# Side-chain substitutions in a minibinder for a secondary thiamine-phosphate synthase

The target is a secondary thiamine-phosphate synthase enzyme: MRTTISVTTTRREELVDITAPVREVISRSDLSFQLCSLFVRGATAAIMIQENWDPNIGIDVVSCLQRLVPRGDWLHDRVDGNGDAHIKAGIIGPSETIPLLRGGMMLGTWQNIFLCEFDGPRRNREIVITLL

The starting binder has 69 residues: SNKYYAIEYSSLQNPKDAKKYAKEAIKAAKDNGFKLKSEKDDRWVYVNKKGTITITRTGKYVFVRFDEN

The two are predicted to dock like this:
């Protein structure tokens, strides 16, 4: 089973908690699926499993990546001015896989699913959800 | 399921902007001929002959779902 969700982002860089829409897709599906695959369609965004309680974790992730991959230092900036966004997205990666049990994601208490935006705002970040 | 649905999820700057965005989504539903079925706790359900639009605001997030009849 495969579907796509559309996410709107409003900052150049942000972590967007997408757990709710992913759970909605799973809740409408067969209870026998064992895996949820998430894939963001784009070269400047990523998927991360991260803590959902302390908002400082998301701030720290963005701050850390900004230090490691400074804006303006890259050859691709001559084309689109977003060379850092491409590198950050590649470091984190465009996909995650979450085990399912009886229509529930086997996330730990402090784990949520984040869309990592590095080149926003974007009206339509497409995330492909595949259930297996 | 053979029935179509669509999910749109928006991350706004803050809860105030999300409330404003939810009002814009409500206006769009009304303008497209949907009528209010229920409203509770920042959750609005609009219906017409073709389907149901559910609008939910939580914090800085707005969840819009369309379900085909």
């Amino acid at each position: 089973m495969r579907t796509t969700i559309s996410v709107t982002t409003t900052r150049r860089e942000e972590l967007v908690d997408i757990t709710a829409p992913v759970r909605e897709v799973i809740s409408r599906s067969d209870l026998s699926f064992q895996l949820c695959s998430l894939f963001v369609r784009g070269a400047t965004a990523a998927i991360m499993i991260q803590e959902n309680w302390d908002p400082n974790i998301g701030i720290d992730v963005v701050s850390c990546l900004q230090r490691l991959v400074p804006r303006g230092d890259w050859l691709h900036d001559r084309v689109d001015g977003n060379g850092d966004a491409h590198i950050k997205a590649g470091i984190i990666g465009p996909s995650e896989t979450i085990p399912l049990l009886r229509g529930g994601m086997m996330l730990g208490t402090w784990q949520n699913i984040f869309l990592c935006e590095f080149d926003g705002p974007r009206r339509n970040r497409e995330i492909v959800i595949t259930l297996l | 399921s053979n029935k179509y649905y669509a999910i749109e999820y928006s991350s706004l700057q803050n809860p105030k902007d999300a409330k404003k965005y939810a009002k814009e989504a409500i206006k769009a539903a009304k303008d497209n001929g949907f009528k209010l079925k229920s409203e509770k706790d920042d959750r609005w359900v609009y219906v017409n002959k073709k389907g149901t639009i559910t609008i939910t605001r939580t914090g800085k997030y707005v969840f819009v779902r369309f379900d085909e009849n």

The binder's first strand pairs with a target strand through backbone hydrogen bonds to Ser6 and Thr8. Its first and fifth strands also meet a target helix bearing Pro21, Glu24 and Arg28, while a binder loop reaches target Thr10 and Arg11.

All structures and outcomes here come from computation, not laboratory measurement. Each mutant is compared with the parent sequence, the best design so far.

## Phenylalanine 63 to tyrosine

Problem: Is this fifth-strand substitution likely to strengthen binding?

Solution: No, it probably weakens it. Phe63 rests against target Pro21 and Glu24, and the mutant cannot be placed reliably. The added hydroxyl may be costly to bury there.

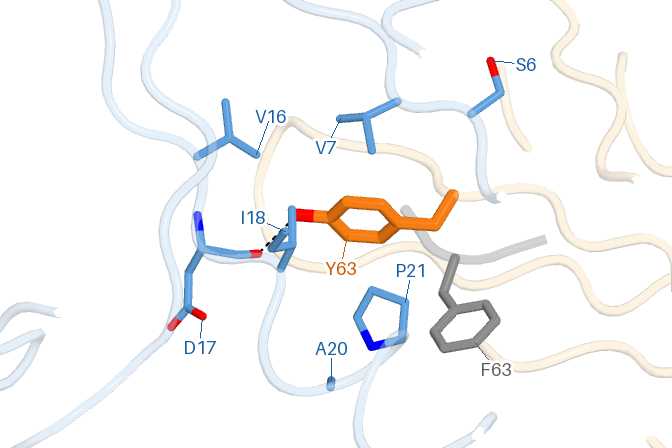
Phenylalanine 63 (gray, old) to tyrosine (orange, new), with target residues in blue, including Ala20 and Pro21. Each close-up shows one of several predicted models, with close polar atoms joined by dashes; the text follows the consensus of the predictions, so the two can differ.

## Leucine 12 to glutamine, arginine 65 to histidine

Problem: Does this loop and fifth-strand pair improve on the parent sequence?

Solution: No, it is a predicted step backward, with no dependable pose. Leu12 only grazes target Thr10, whereas Arg65 forms a salt bridge with target Glu24, but either substitution could be responsible.

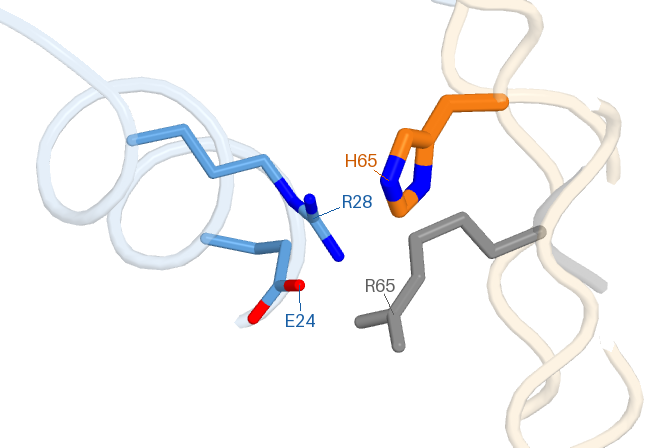
Arginine 65 to histidine, beside target Glu24 and Arg28.

## Tyrosine 9 to arginine

Problem: A colleague expects this first-strand substitution to weaken binding. Does it?

Solution: Yes, the prediction agrees. Tyr9 lies against target Val16, Ile18 and Pro21. The mutant's placement is uncertain, but a charge plausibly suits this nonpolar patch poorly.

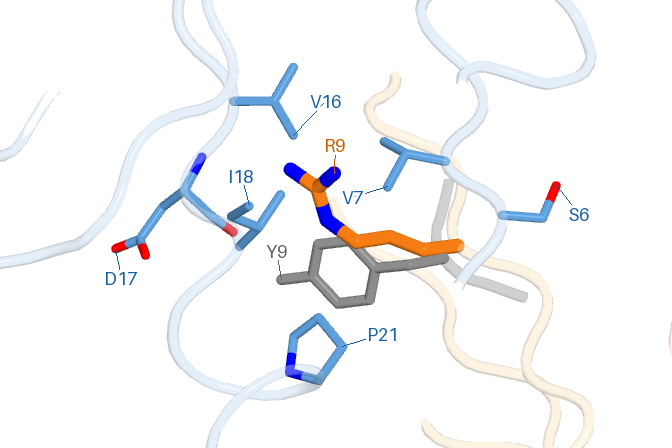
Tyrosine 9 to arginine, overlaid on the parent pose near target Val16, Ile18 and Pro21.

## Serine 10 to alanine

Problem: Is alanine at this first-strand position likely to tighten binding?

Solution: Yes, the predicted gain is large, and this becomes the parent sequence. Ser10 only brushes target Thr8, while Ala10 packs against it, perhaps because its methyl group suits threonine's own. Binder Phe63 also gains target Ala20, while binder Tyr9 loses target Val16 and binder Lys60 no longer sits near the like-charged target Arg11.

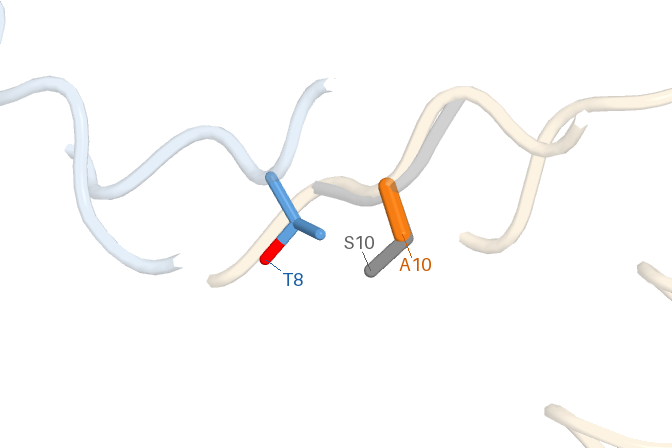
Serine 10 to alanine, beside target Thr8.

## Tyrosine 5 to phenylalanine, arginine 65 to valine

Problem: Are these first- and fifth-strand substitutions an improvement?

Solution: Yes, modelled binding improves, and both carry forward. Tyr5 contacts only target Arg28, whereas Phe5 also reaches target Met1 and Thr3. Val65 gives up the salt bridge to target Glu24 and just skims Arg28. Better packing may outweigh that loss, though neither substitution is tested alone.

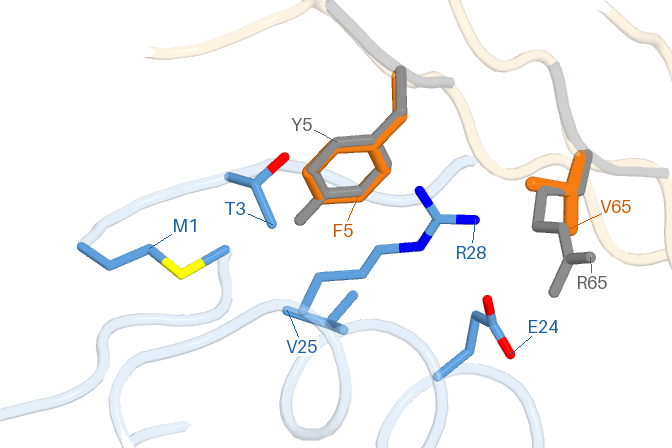
Tyrosine 5 to phenylalanine and arginine 65 to valine, near target Met1, Thr3, Glu24 and Arg28.

## Tyrosine 9 to phenylalanine

Problem: Does removing this hydroxyl hurt binding, as my colleague suspects?

Solution: Yes, predicted binding weakens. Phe9 keeps the strand pairing and touches target Val7, Val16, Ile18 and Pro21, but cannot hydrogen-bond to the backbone of target Asp17. Binder Tyr61 loses its bond there too, suggesting that this polar anchor matters.

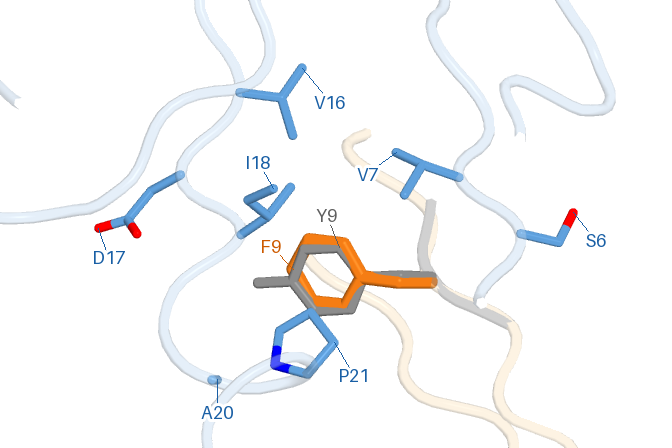
Tyrosine 9 to phenylalanine, near target Val16, Asp17, Ile18 and Pro21.

## Isoleucine 7 to serine, serine 11 to asparagine

Problem: Is this first-strand pair likely to strengthen binding?

Solution: No, it probably weakens it greatly, and no reliable pose emerges. In the parent sequence, Ile7 packs against target Ile5 and Glu24, while Ser11 hydrogen-bonds to target Thr8, Thr10 and Glu14. Lost packing, crowding by asparagine, or both could unsettle the strand.

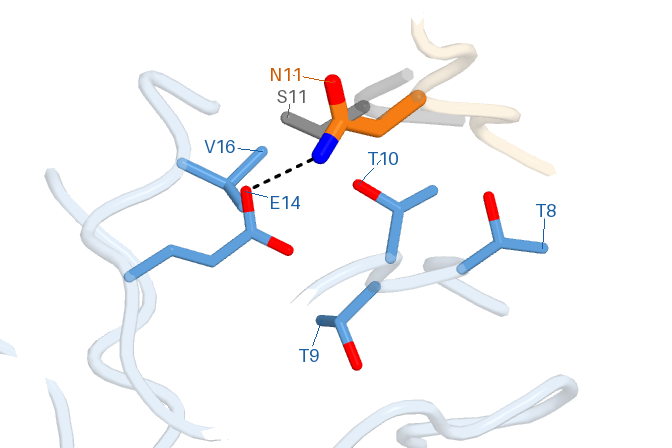
Serine 11 to asparagine, near target Thr8, Thr10 and Glu14.

## Glutamine 13 to aspartate

Problem: Is an acid in this loop an improvement?

Solution: No, computed binding declines. Gln13 lies against target Arg11 and hydrogen-bonds to it and to the Thr10 backbone. Asp13 instead makes a salt bridge with target Arg11 and a hydrogen bond to Thr10, while binder Tyr61 loses its bond to target Asp17. The charge pair apparently fails to compensate.

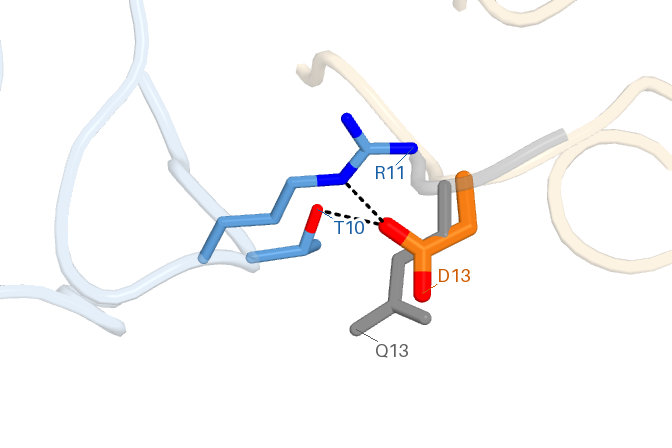
Glutamine 13 to aspartate, beside target Thr10 and Arg11.

## Phenylalanine 5 to histidine

Problem: My colleague thinks this first-strand mutant binds more poorly. Is that so?

Solution: Yes, by a wide predicted margin. Phe5 packs against target Met1, Thr3 and Arg28, but the smaller, more polar His5 only grazes the last two. Binder Ile7 also loses target Glu24, so the loosening seems to spread.

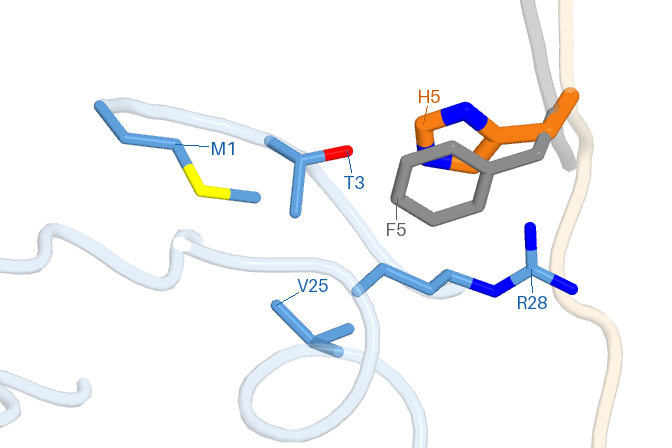
Phenylalanine 5 to histidine, near target Met1, Thr3 and Arg28.

## Serine 11 to glycine, tyrosine 61 to methionine

Problem: Are these first- and fifth-strand substitutions likely to help?

Solution: No, binding probably weakens. Gly11 retains only faint contact with serine's target partners, Thr8, Thr10, Glu14 and Val16, and Met61 loses tyrosine's bond to target Asp17. Either loss may matter, despite a new hydrogen bond from binder Tyr21 to target Thr8.

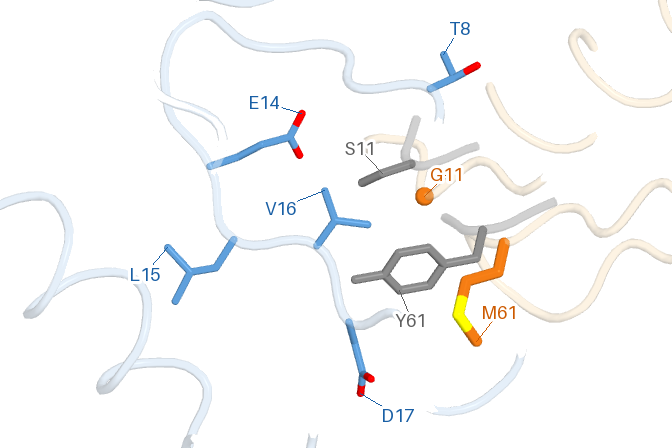
Serine 11 to glycine and tyrosine 61 to methionine, near target Glu14, Val16 and Asp17.

## Alanine 10 to histidine

Problem: Does this larger first-strand residue improve on the parent sequence?

Solution: No, it is predicted to be on par, so alanine stays. Both residues pack against target Thr8, which may be what counts. His10 adds a hydrogen bond there, and binder Lys60 gains a salt bridge to target Glu14, without evident benefit.

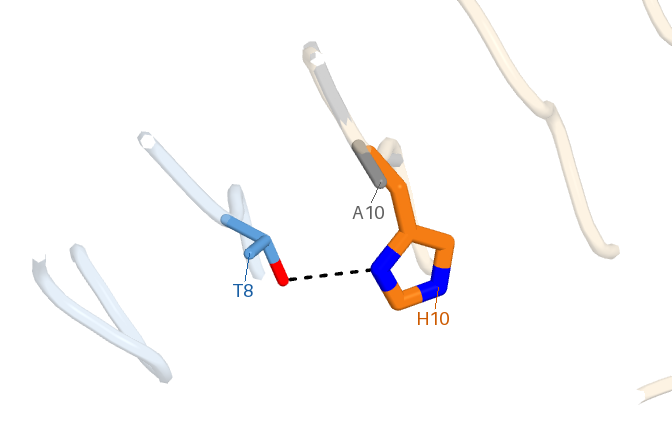
Alanine 10 to histidine, beside target Thr8.

## Leucine 12 to glutamine, glutamine 13 to tyrosine

Problem: Is my colleague justified in expecting weaker binding from this loop pair?

Solution: Yes, predicted binding falls sharply, and the pose is uncertain. Tyrosine may disrupt Gln13's bonds to target Thr10 and Arg11. Leu12 hardly meets the target, yet both mutants carrying Gln12 fare poorly, so it may contribute.

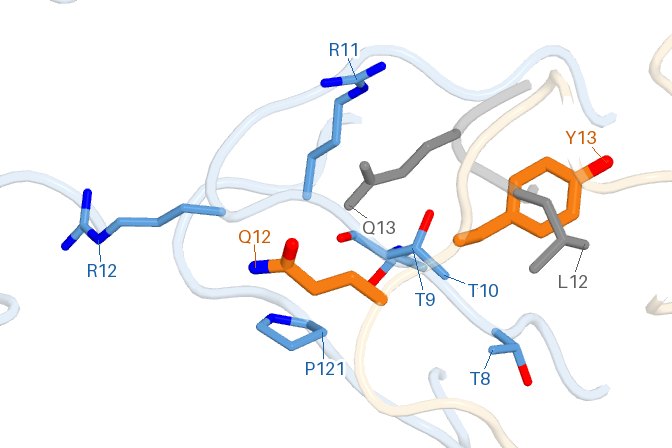
Leucine 12 to glutamine and glutamine 13 to tyrosine, overlaid on the parent pose near target Thr10 and Arg11.

## Isoleucine 7 to methionine

Problem: Is a longer chain at this first-strand position likely to strengthen binding?

Solution: No, it is probably neutral, and isoleucine stays. Met7 keeps the contacts with target Ile5, Ser6 and Glu24 and adds Val25 and Arg28, while binder Phe63 loses target Ala20. These changes may cancel.

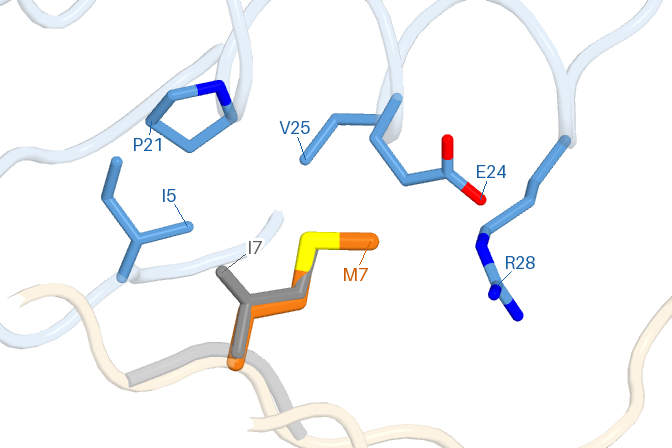
Isoleucine 7 to methionine, near target Ile5, Glu24, Val25 and Arg28.

## Phenylalanine 5 to glycine

Problem: Is removing this side chain an improvement?

Solution: No, it is a large predicted setback. Packing against target Met1, Thr3 and Arg28 disappears, and binder Ile7 again loses target Glu24. The ring appears to hold down this end of the strand.

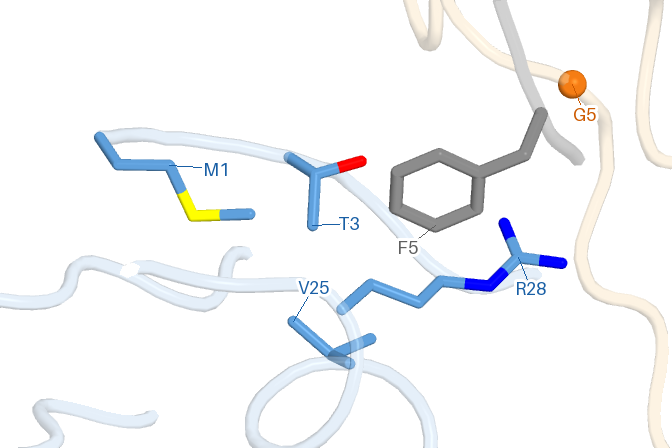
Phenylalanine 5 to glycine, near target Met1, Thr3 and Arg28.

## Glutamate 39 to lysine

Problem: Does this second-strand charge reversal weaken binding, as my colleague believes?

Solution: No, modelled binding is comparable, and glutamate stays. Neither residue makes lasting contact with the target, which probably explains the indifference.

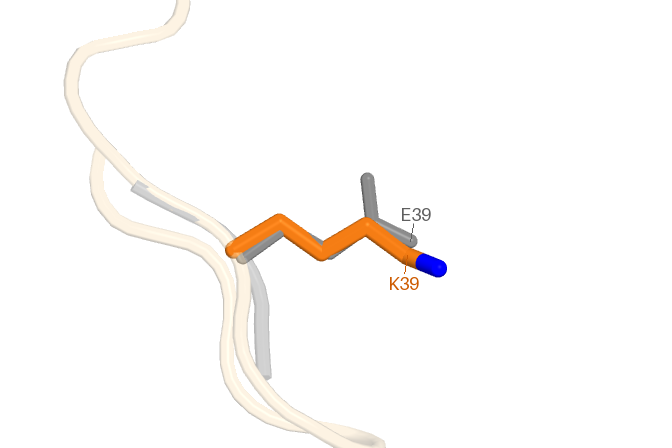
Glutamate 39 to lysine, with no target residue close enough to draw.

## Phenylalanine 63 to methionine

Problem: Is replacing this fifth-strand ring likely to strengthen binding?

Solution: Yes, a gain is predicted, and Met63 joins the parent sequence. It keeps target Pro21 and Glu24 but releases Ala20. Binder Ile7, Tyr9 and Tyr61 gain packing against target Val25, Val7 and Asp17, respectively, so the flexible chain may let its neighbours settle closer.

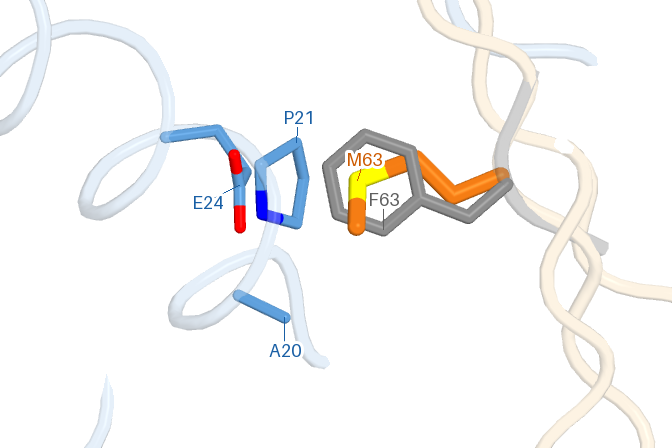
Phenylalanine 63 to methionine, beside target Ala20, Pro21 and Glu24.

## Phenylalanine 5 to tryptophan, isoleucine 7 to tyrosine

Problem: Do these larger first-strand residues improve on the parent sequence?

Solution: No, expected binding is far weaker. Trp5 loses phenylalanine's hold on target Met1, Thr3, Val25 and Arg28, while Tyr7 trades target Pro21 for Arg28. The two rings may compete for space, though their effects cannot be separated.

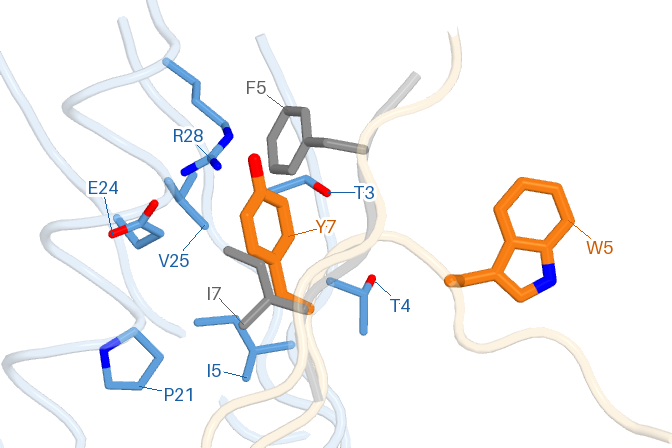
Phenylalanine 5 to tryptophan and isoleucine 7 to tyrosine, near target Ile5, Glu24, Val25 and Arg28.

## What this target wants from a binder

The best design combines tyrosine 5 to phenylalanine, serine 10 to alanine, phenylalanine 63 to methionine and arginine 65 to valine. It has a confidently modelled interface and is predicted to bind far better than the start.

Its sequence is: SNKYFAIEYASLQNPKDAKKYAKEAIKAAKDNGFKLKSEKDDRWVYVNKKGTITITRTGKYVMVVFDEN

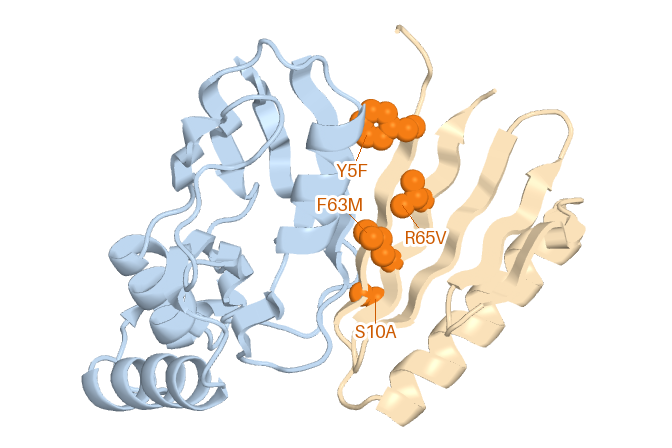
The final complex, with the target pale blue, the binder pale orange and side chains that differ from the start as orange spheres.

The predictions favor a binder strand paired with target Ser6 and Thr8, supported by well-fitted side chains. On the binder, they prefer phenylalanine at 5, isoleucine or methionine at 7, alanine or histidine at 10, and flexible methionine at 63 against the target helix. Valine serves at 65, at least alongside Phe5.

They also favor specific polar contacts: binder Tyr9 and Tyr61 bonding to the backbone of target Asp17, binder Ser11 reaching target Glu14, and binder Gln13 meeting target Thr10 and Arg11. The evidence for Ser11 and Tyr61 comes from paired substitutions.

The modelling argues against histidine or glycine at binder position 5, bulkier rings at 5 and 7 together, arginine or phenylalanine at 9, aspartate at 13 and tyrosine at 63. Neither mutant that gains a salt bridge improves predicted binding, so close packing and preserved hydrogen bonds look like the better priorities.